Side-chain swaps in a minibinder against a helix-turn-helix transcriptional regulator

The target was a helix-turn-helix transcriptional regulator, or possibly one domain of it. Its site was largely helical, with a short strand and adjoining loops, and mixed hydrophobic with charged residues. All structures and binding effects here were computed rather than measured, and may be mistaken.

Target sequence: MKTATMRSACPISCTLDVLGDKWSLLIMRDLLLFGTNSFGEFLLSDEKIARNILADRLEVLVKEAFIVKEVSPDNKSKFLYYPTKKGVDLVPMLLQLAAWSQKHNPSCKPKKEVAAYTDSKGKAMRDLKKRIRQ

Starting binder, 75 residues: MSLKEQILEILDELEERFKGDPRKYDTFVVFSILIVDRRKDNLEKALRLLKELGDMVEEGSAEAQREMHKKIKAQ

Here is the predicted structure of the unmutated complex.
Amino acid sequence: MKTATMRSACPISCTLDVLGDKWSLLIMRDLLLFGTNSFGEFLLSDEKIARNILADRLEVLVKEAFIVKEVSPDNKSKFLYYPTKKGVDLVPMLLQLAAWSQKHNPSCKPKKEVAAYTDSKGKAMRDLKKRIRQ
Amino acid sequence: MSLKEQILEILDELEERFKGDPRKYDTFVVFSILIVDRRKDNLEKALRLLKELGDMVEEGSAEAQREMHKKIKAQ
Repeated sequence: MKTATMRSACPISCTLDVLGDKWSLLIMRDLLLFGTNSFGEFLLSDEKIARNILADRLEVLVKEAFIVKEVSPDNKSKFLYYPTKKGVDLVPMLLQLAAWSQKHNPSCKPKKEVAAYTDSKGKAMRDLKKRIRQ
Repeated sequence: MSLKEQILEILDELEERFKGDPRKYDTFVVFSILIVDRRKDNLEKALRLLKELGDMVEEGSAEAQREMHKKIKAQ
């Protein structure tokens, strides 16, 4: 069974029942922060998600209303994925996960697409403007 | 005024506009970075998308965000 089972009423536990696997938050990261929205693009992640696992997790994320699946207007055999309001609400949580890990694990070096979110949004904007000036 | 200068000017304007609303500020930051870094090879498109970003952030709906994602991915 791939649908989450409620183990308790604790909100942290409820979140883990749905998003506590190794892949769901990475798929949401790719969608929300990297602009990835097709199956083939998700397969290119640095974490190298297996095809069957990706298909399963995308199905769960659709069922749980984090994302919607649409037929591509340019290719009727291709599906595109887009976030819902519930999915977009994950952005602050993803930023806090990255910030915590970078602070406590010296081996974590975020990519520039994520690095902007590790300390504060103000720093993120300063760094972006600096990159534009270069 | 150069494209880079126009982009910096719009970013400054939008940052000032949304700094008082933490949720809108978060959305502004995320999409600004996505637009600029994803479209760094096409600053004209990045500028065009940033000009639309203010209205998207102000509306704040999932539909508006989805439409912006589509525009960022489009050629």

The binder met the target mainly through its first, second and fourth helices. Each step altered the current lead, initially the starting design, and was compared with it.

The first step was His69→Tyr, in the binder's fourth helix. One would expect this variant to bind more tightly than the starting design. Histidine had rested against target Pro83, whereas tyrosine also reached Leu31, Asn37 and Tyr82 and hydrogen-bonded to the Leu31 backbone. A larger ring tipped with a hydroxyl probably suited a spot offering both nonpolar surface and exposed backbone. This variant became the current lead.

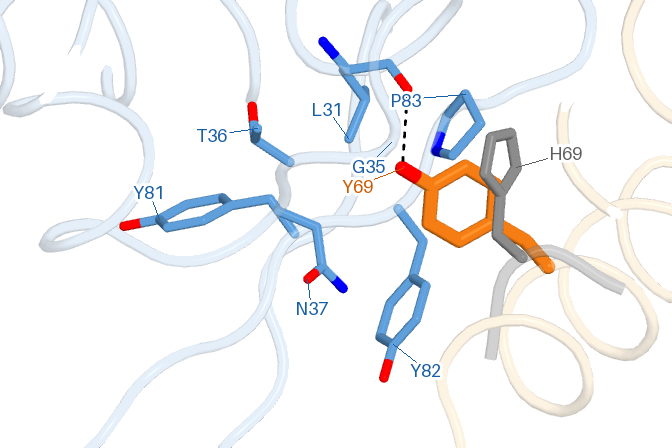
His69→Tyr near target Leu31, Asn37, Tyr82 and Pro83, with the old side chain gray, the new one orange and target residues blue. Dashes in these pictures mark polar contacts in a single prediction; some don't hold up in repeat predictions, and the text doesn't count them.

The next swap, Lys70→Met, was thought to leave the binder less able to bind. Lysine had formed a salt bridge with target Glu70 and lain against Tyr82, while methionine found no lasting partner. Losing the charge pair was a plausible cause, and Lys70 stayed.

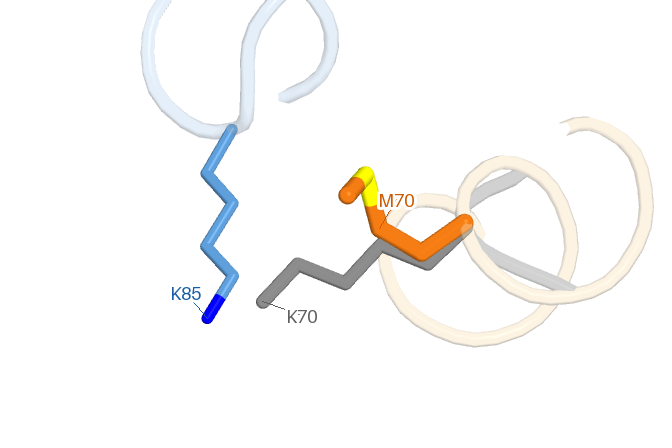
Lys70→Met with target Lys85, the old binder superimposed on the new pose.

After Tyr69→Gln, predicted affinity was reduced. Glutamine preserved the hydrogen bond to the target's Leu31 backbone but gave up the ring's packing against Leu31, Asn37, Tyr82 and Pro83. The bond alone was apparently not enough, and tyrosine was retained.

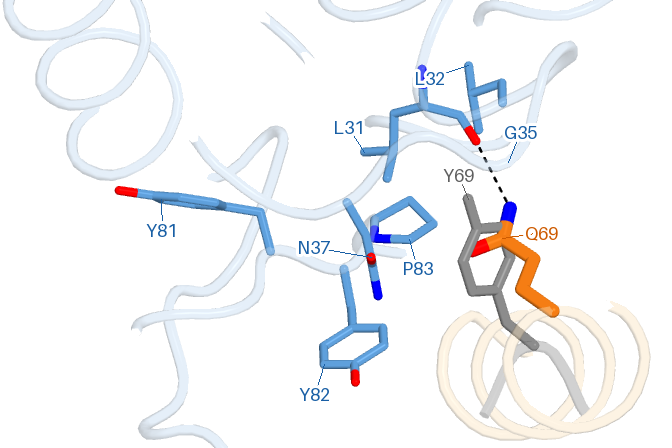
Tyr69→Gln beside target Leu31, Asn37, Tyr82 and Pro83.

With Tyr25→Gly, in the second helix, the design roughly matched the current lead in predicted binding. Tyrosine had leaned on target Lys121, which glycine only grazed. That contact seemed dispensable, but its removal offered no advantage and was not adopted.

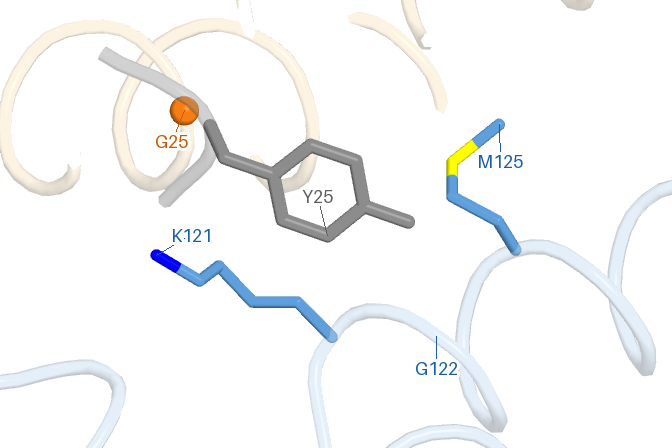
Tyr25→Gly near target Lys121, Gly122 and Met125.

One would expect the Val29→Ile + Val30→Arg variant to bind about as tightly as the current lead. In the second helix, position 29 traded target Met125 for Tyr117 and Lys121, while position 30 kept Val91 and added Leu33. Binder Arg38 gained a salt bridge to target Glu41, but binder Ser32 left Met125. Gains and losses may have cancelled, and both valines stayed.

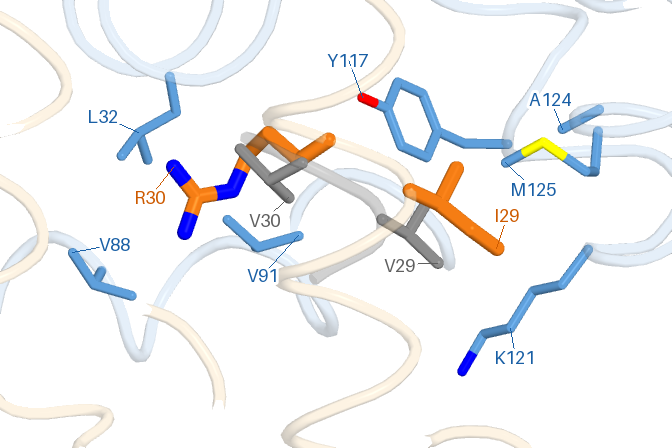
Val29→Ile + Val30→Arg among target Val91, Tyr117, Lys121 and Met125.

The pair Arg38→His + Lys73→Arg was thought to weaken binding. At position 38, in the second helix, either residue only brushed target Phe34 and Gly35. In the fourth helix, Arg73 reproduced lysine's hydrogen bond to the target's Gly35 backbone, its contact with Asn37 and its salt bridge to Glu41, and added a hydrogen bond to Asn37. These contacts did not explain the decline. Neither swap was kept.

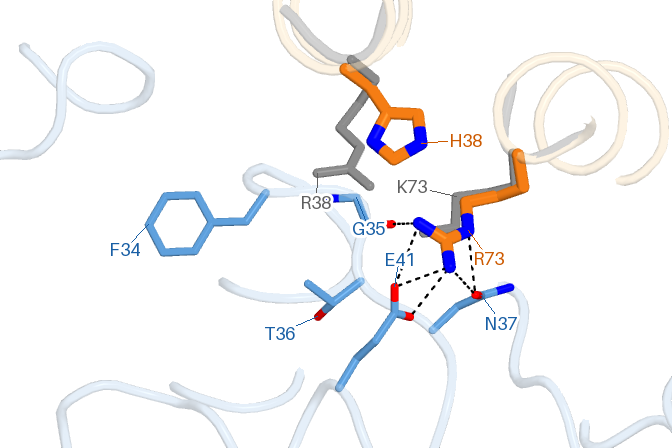
Arg38→His + Lys73→Arg near target Phe34, Gly35, Asn37 and Glu41.

Following Lys4→Arg, in the first helix, computed affinity was essentially unchanged. Both side chains lay against target Ile132. Arginine also hydrogen-bonded to its backbone, and binder Ile7 came into contact with it, but these additions near the target's chain end seemed to matter little. Lys4 remained.

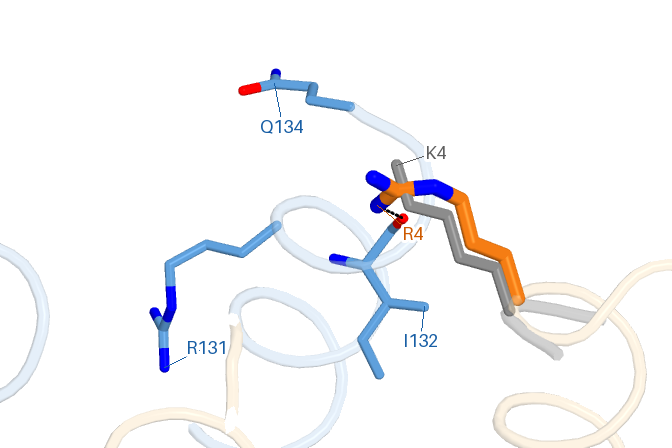
Lys4→Arg beside target Arg131, Ile132 and Gln134.

On its own, Lys73→Arg underperformed the current lead in predicted binding. Arginine again kept lysine's interactions with target Gly35, Asn37 and Glu41 and added the Asn37 hydrogen bond. This swap could therefore have accounted for the earlier pair's decline, although the contacts gave no clear reason. An extra hydrogen bond did not guarantee a gain, and the variant was dropped.

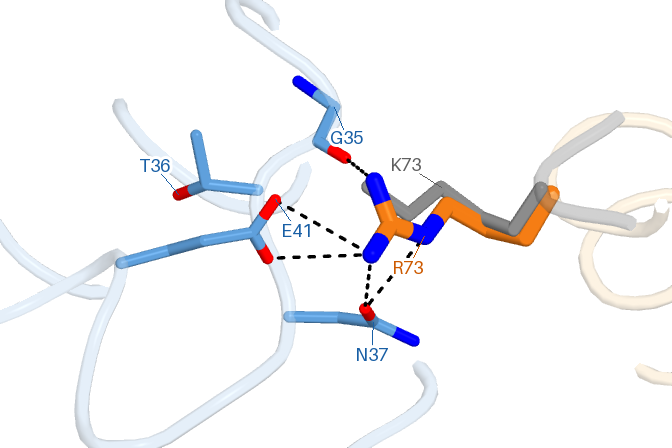
Lys73→Arg with target Gly35, Asn37 and Glu41.

One would expect the Arg23→Val + Arg38→Ala variant to bind more weakly than the current lead. Binder Arg23 had formed a salt bridge with target Asp89, while Arg38 had sat at the fringe of Phe34 and Gly35. The variant could not be placed reliably on the target, so its new contacts were unknown and neither swap could be singled out. Both arginines stayed.

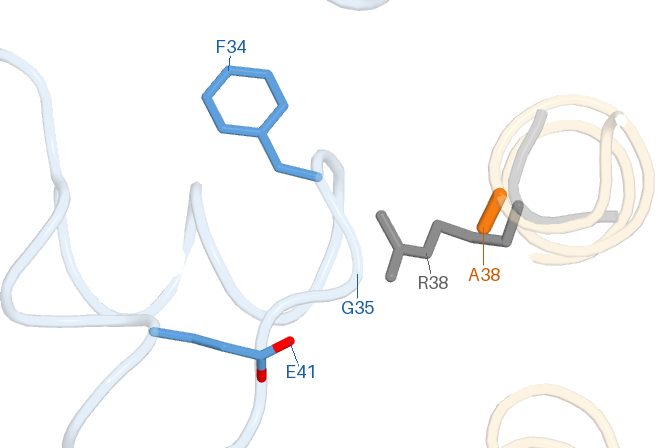
Arg38→Ala near target Phe34, Gly35 and Glu41.

The Lys73→Leu swap was thought to leave the binder far better able to bind. Leucine surrendered the Glu41 salt bridge and the Gly35 hydrogen bond, and instead nestled against target Gly35, Asn37 and Tyr82. The binder shifted, bringing its Val30 onto target Leu33, its Leu34 onto Phe34 and its Arg38 into a hydrogen bond with Asn37, while Tyr69 lost its bond to Leu31. A compact hydrophobic side chain probably seated the binder better than either long, charged one. This became the current lead.

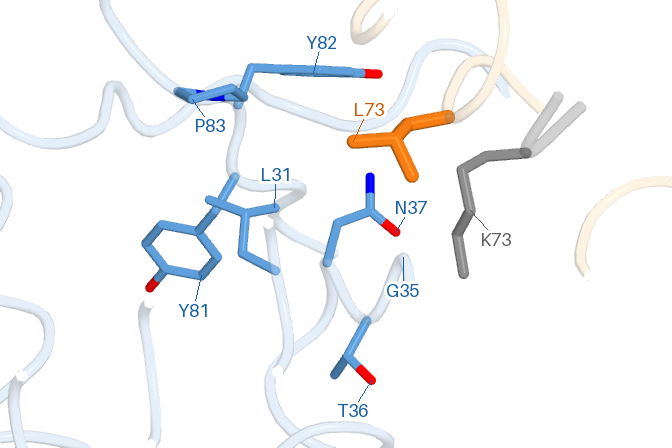
Lys73→Leu against target Gly35, Asn37 and Tyr82.

After Leu34→Glu, in the second helix, predicted affinity was sharply reduced. Leucine had packed against target Phe34, whereas glutamate made no stable contact. The pose moved again, with binder Val30 leaving target Leu33 and binder Glu15 and Ser32 leaving Met125. A carboxylate is costly to strip of water, which probably made it a poor match for this hydrophobic patch. Leu34 was retained.

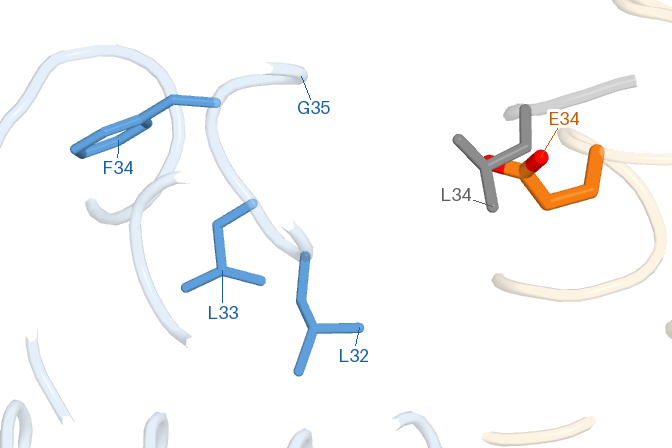
Leu34→Glu facing target Leu32, Leu33, Phe34 and Gly35.

With Arg66→Gln, in the fourth helix, the design outperformed the current lead in predicted binding. Arginine had lain against target Pro83 and Thr84. Glutamine hydrogen-bonded to the Pro83 backbone and packed against Thr84 and Lys85, and binder Glu63 gained a salt bridge to Lys85. The backbone bond and the removal of a positive charge near that lysine may both have helped. The swap was carried forward.

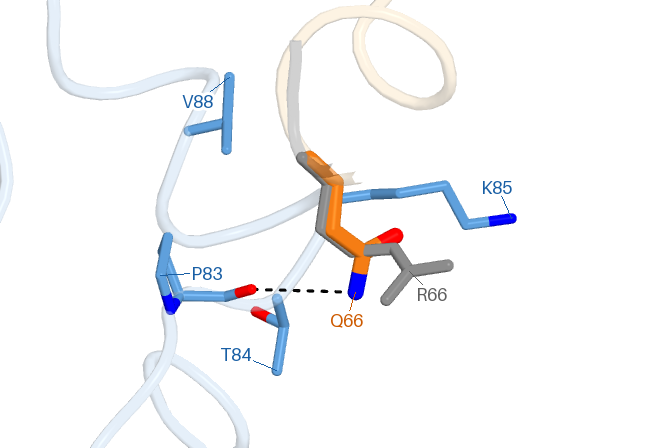
Arg66→Gln beside target Pro83, Thr84 and Lys85.

One would expect the Glu63→Val + Leu73→Lys variant to bind much more weakly than the current lead. Valine lost glutamate's packing and salt bridge with target Lys85. Lysine regained the hydrogen bond to the target's Gly35 backbone but lacked leucine's contact with Tyr82, and binder Leu34 parted from Phe34. The result agreed with the earlier preference for Leu73, although the share due to Val63 was unresolved. Both swaps were discarded.

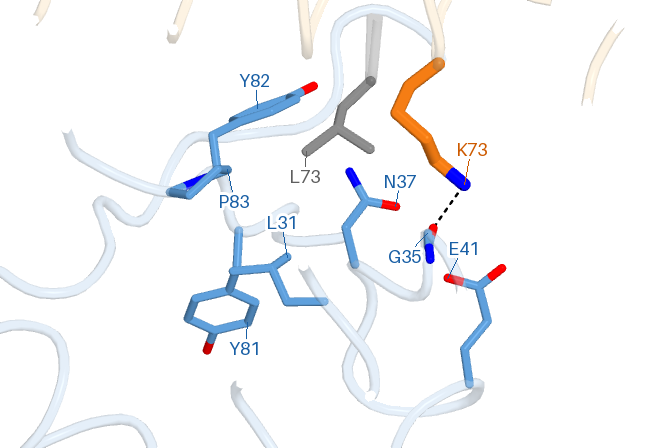
Leu73→Lys near target Gly35, Asn37, Glu41 and Tyr82.

The Tyr69→Phe swap was thought to make the binder less able to bind. In the current lead, tyrosine packed against target Leu32, Pro83 and Val88 and hydrogen-bonded to the Leu32 backbone. Phenylalanine kept the packing but had no hydroxyl to make the bond, which suggested that the ring alone was also insufficient. Tyrosine stayed.

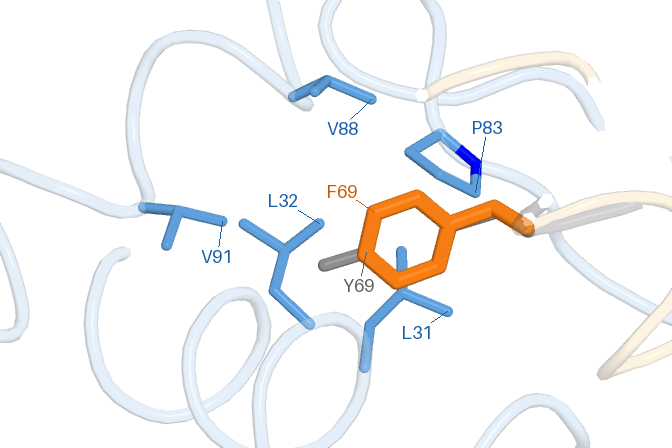
Tyr69→Phe among target Leu32, Pro83 and Val88.

After Tyr69→His, modelled affinity was lower. Histidine touched target Leu31, Leu32 and Pro83 and hydrogen-bonded to the backbone of Leu31 instead of Leu32, but no longer reached Val88. Of the residues tried here, tyrosine seemed best at combining broad packing with a backbone bond, and it was kept.

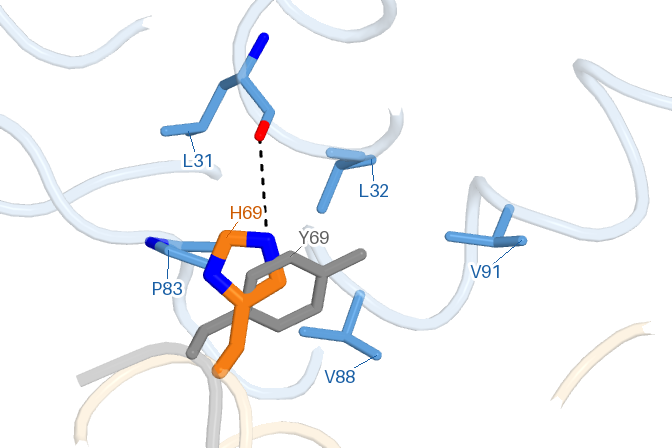
Tyr69→His with target Leu31, Leu32, Pro83 and Val88.

With Val30→Ala + Ala62→Val, the design fell below the current lead in predicted binding. Position 30 exchanged target Leu33 and Ala115 for Tyr117, while position 62, in the fourth helix, kept Lys85 and added Val88. Binder Asp26 also left target Leu95. Lost hydrophobic bulk at position 30 or crowding at 62 could have been responsible, and neither swap was adopted.

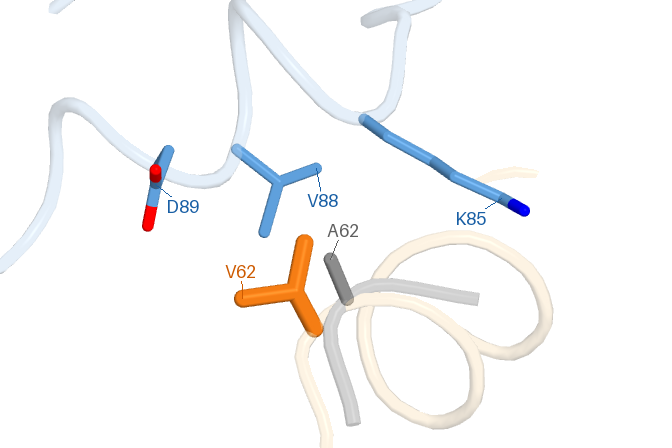
Ala62→Val near target Lys85, Val88 and Asp89.

One would expect the Asp26→Glu + Gln65→Lys variant to bind more tightly than the current lead. In the second helix, the longer glutamate kept aspartate's contact with target Leu95 and extended to Thr118. In the fourth, lysine lay against target Val88 as glutamine had. The added reach may have helped, but neither swap was tested alone. Both passed into the current lead.

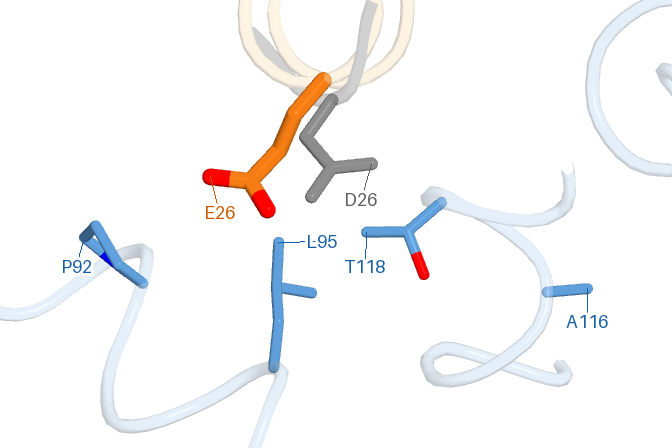
Asp26→Glu beside target Leu95 and Thr118.

The pair Leu11→Lys + Gln66→Asn was thought to weaken binding. In the first helix, position 11 moved from target Met125 to Leu128, and binder Glu15 lost its salt bridge to Lys129. The shorter asparagine kept target Thr84 and Lys85 and added Val88, but missed the hydrogen bond to the Pro83 backbone. Either that loss or a new charge among hydrophobic residues could have been the cause. Neither swap was kept.

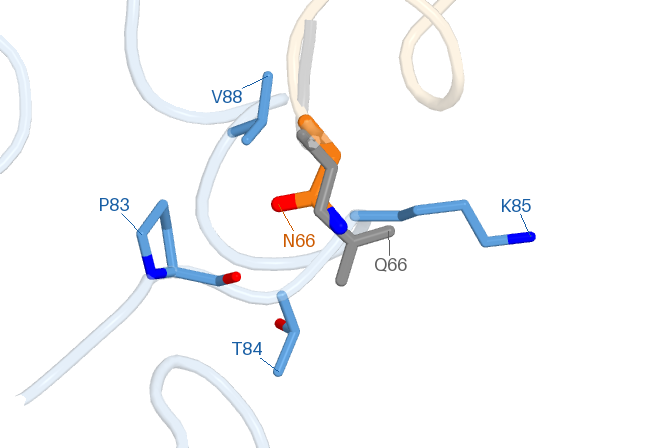
Gln66→Asn near target Pro83, Thr84, Lys85 and Val88.

The best design overall carried Asp26→Glu + Gln65→Lys + Arg66→Gln + His69→Tyr + Lys73→Leu. It was predicted to bind far better than the starting design, and its interface was modelled with confidence.

Final binder: MSLKEQILEILDELEERFKGDPRKYETFVVFSILIVDRRKDNLEKALRLLKELGDMVEEGSAEAKQEMYKKILAQ

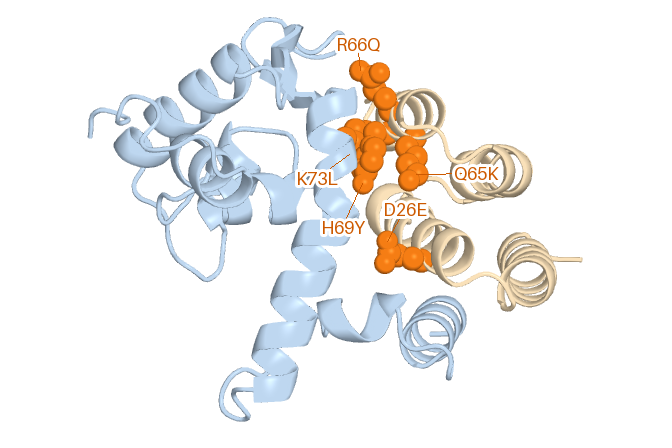
The final complex, with the target pale blue, the binder pale orange and side chains that differ from the start as orange spheres.

On the binder's fourth helix, the predictions favored a compact hydrophobic leucine at position 73 against target Gly35, Asn37 and Tyr82, and a tyrosine at 69 for both its ring and its hydroxyl. They also favored a neutral glutamine at 66, long enough to reach the target's Pro83 backbone, and keeping Lys70. Glu26 and Lys65 were supported only as a pair. On the second helix, hydrophobic Leu34 was preferred opposite target Phe34.

The rest of the modelled interface rested on binder Leu8, Leu11, Phe28, Val29, Val30, Ile33 and Val36 covering a surface that included target Leu33, Tyr117, Met125, Leu128 and Ile132. Binder Asp12 and Glu15 paired with target Lys129, Asp37 with Arg131, and Arg38 with Glu41, although none of these residues was varied alone. Positions 4 and 25 tolerated the swaps tried. The predictions argued against an acid at 34, a long basic side chain at 73, smaller or hydroxyl-free replacements at 69, and removing Arg23 and Arg38 together.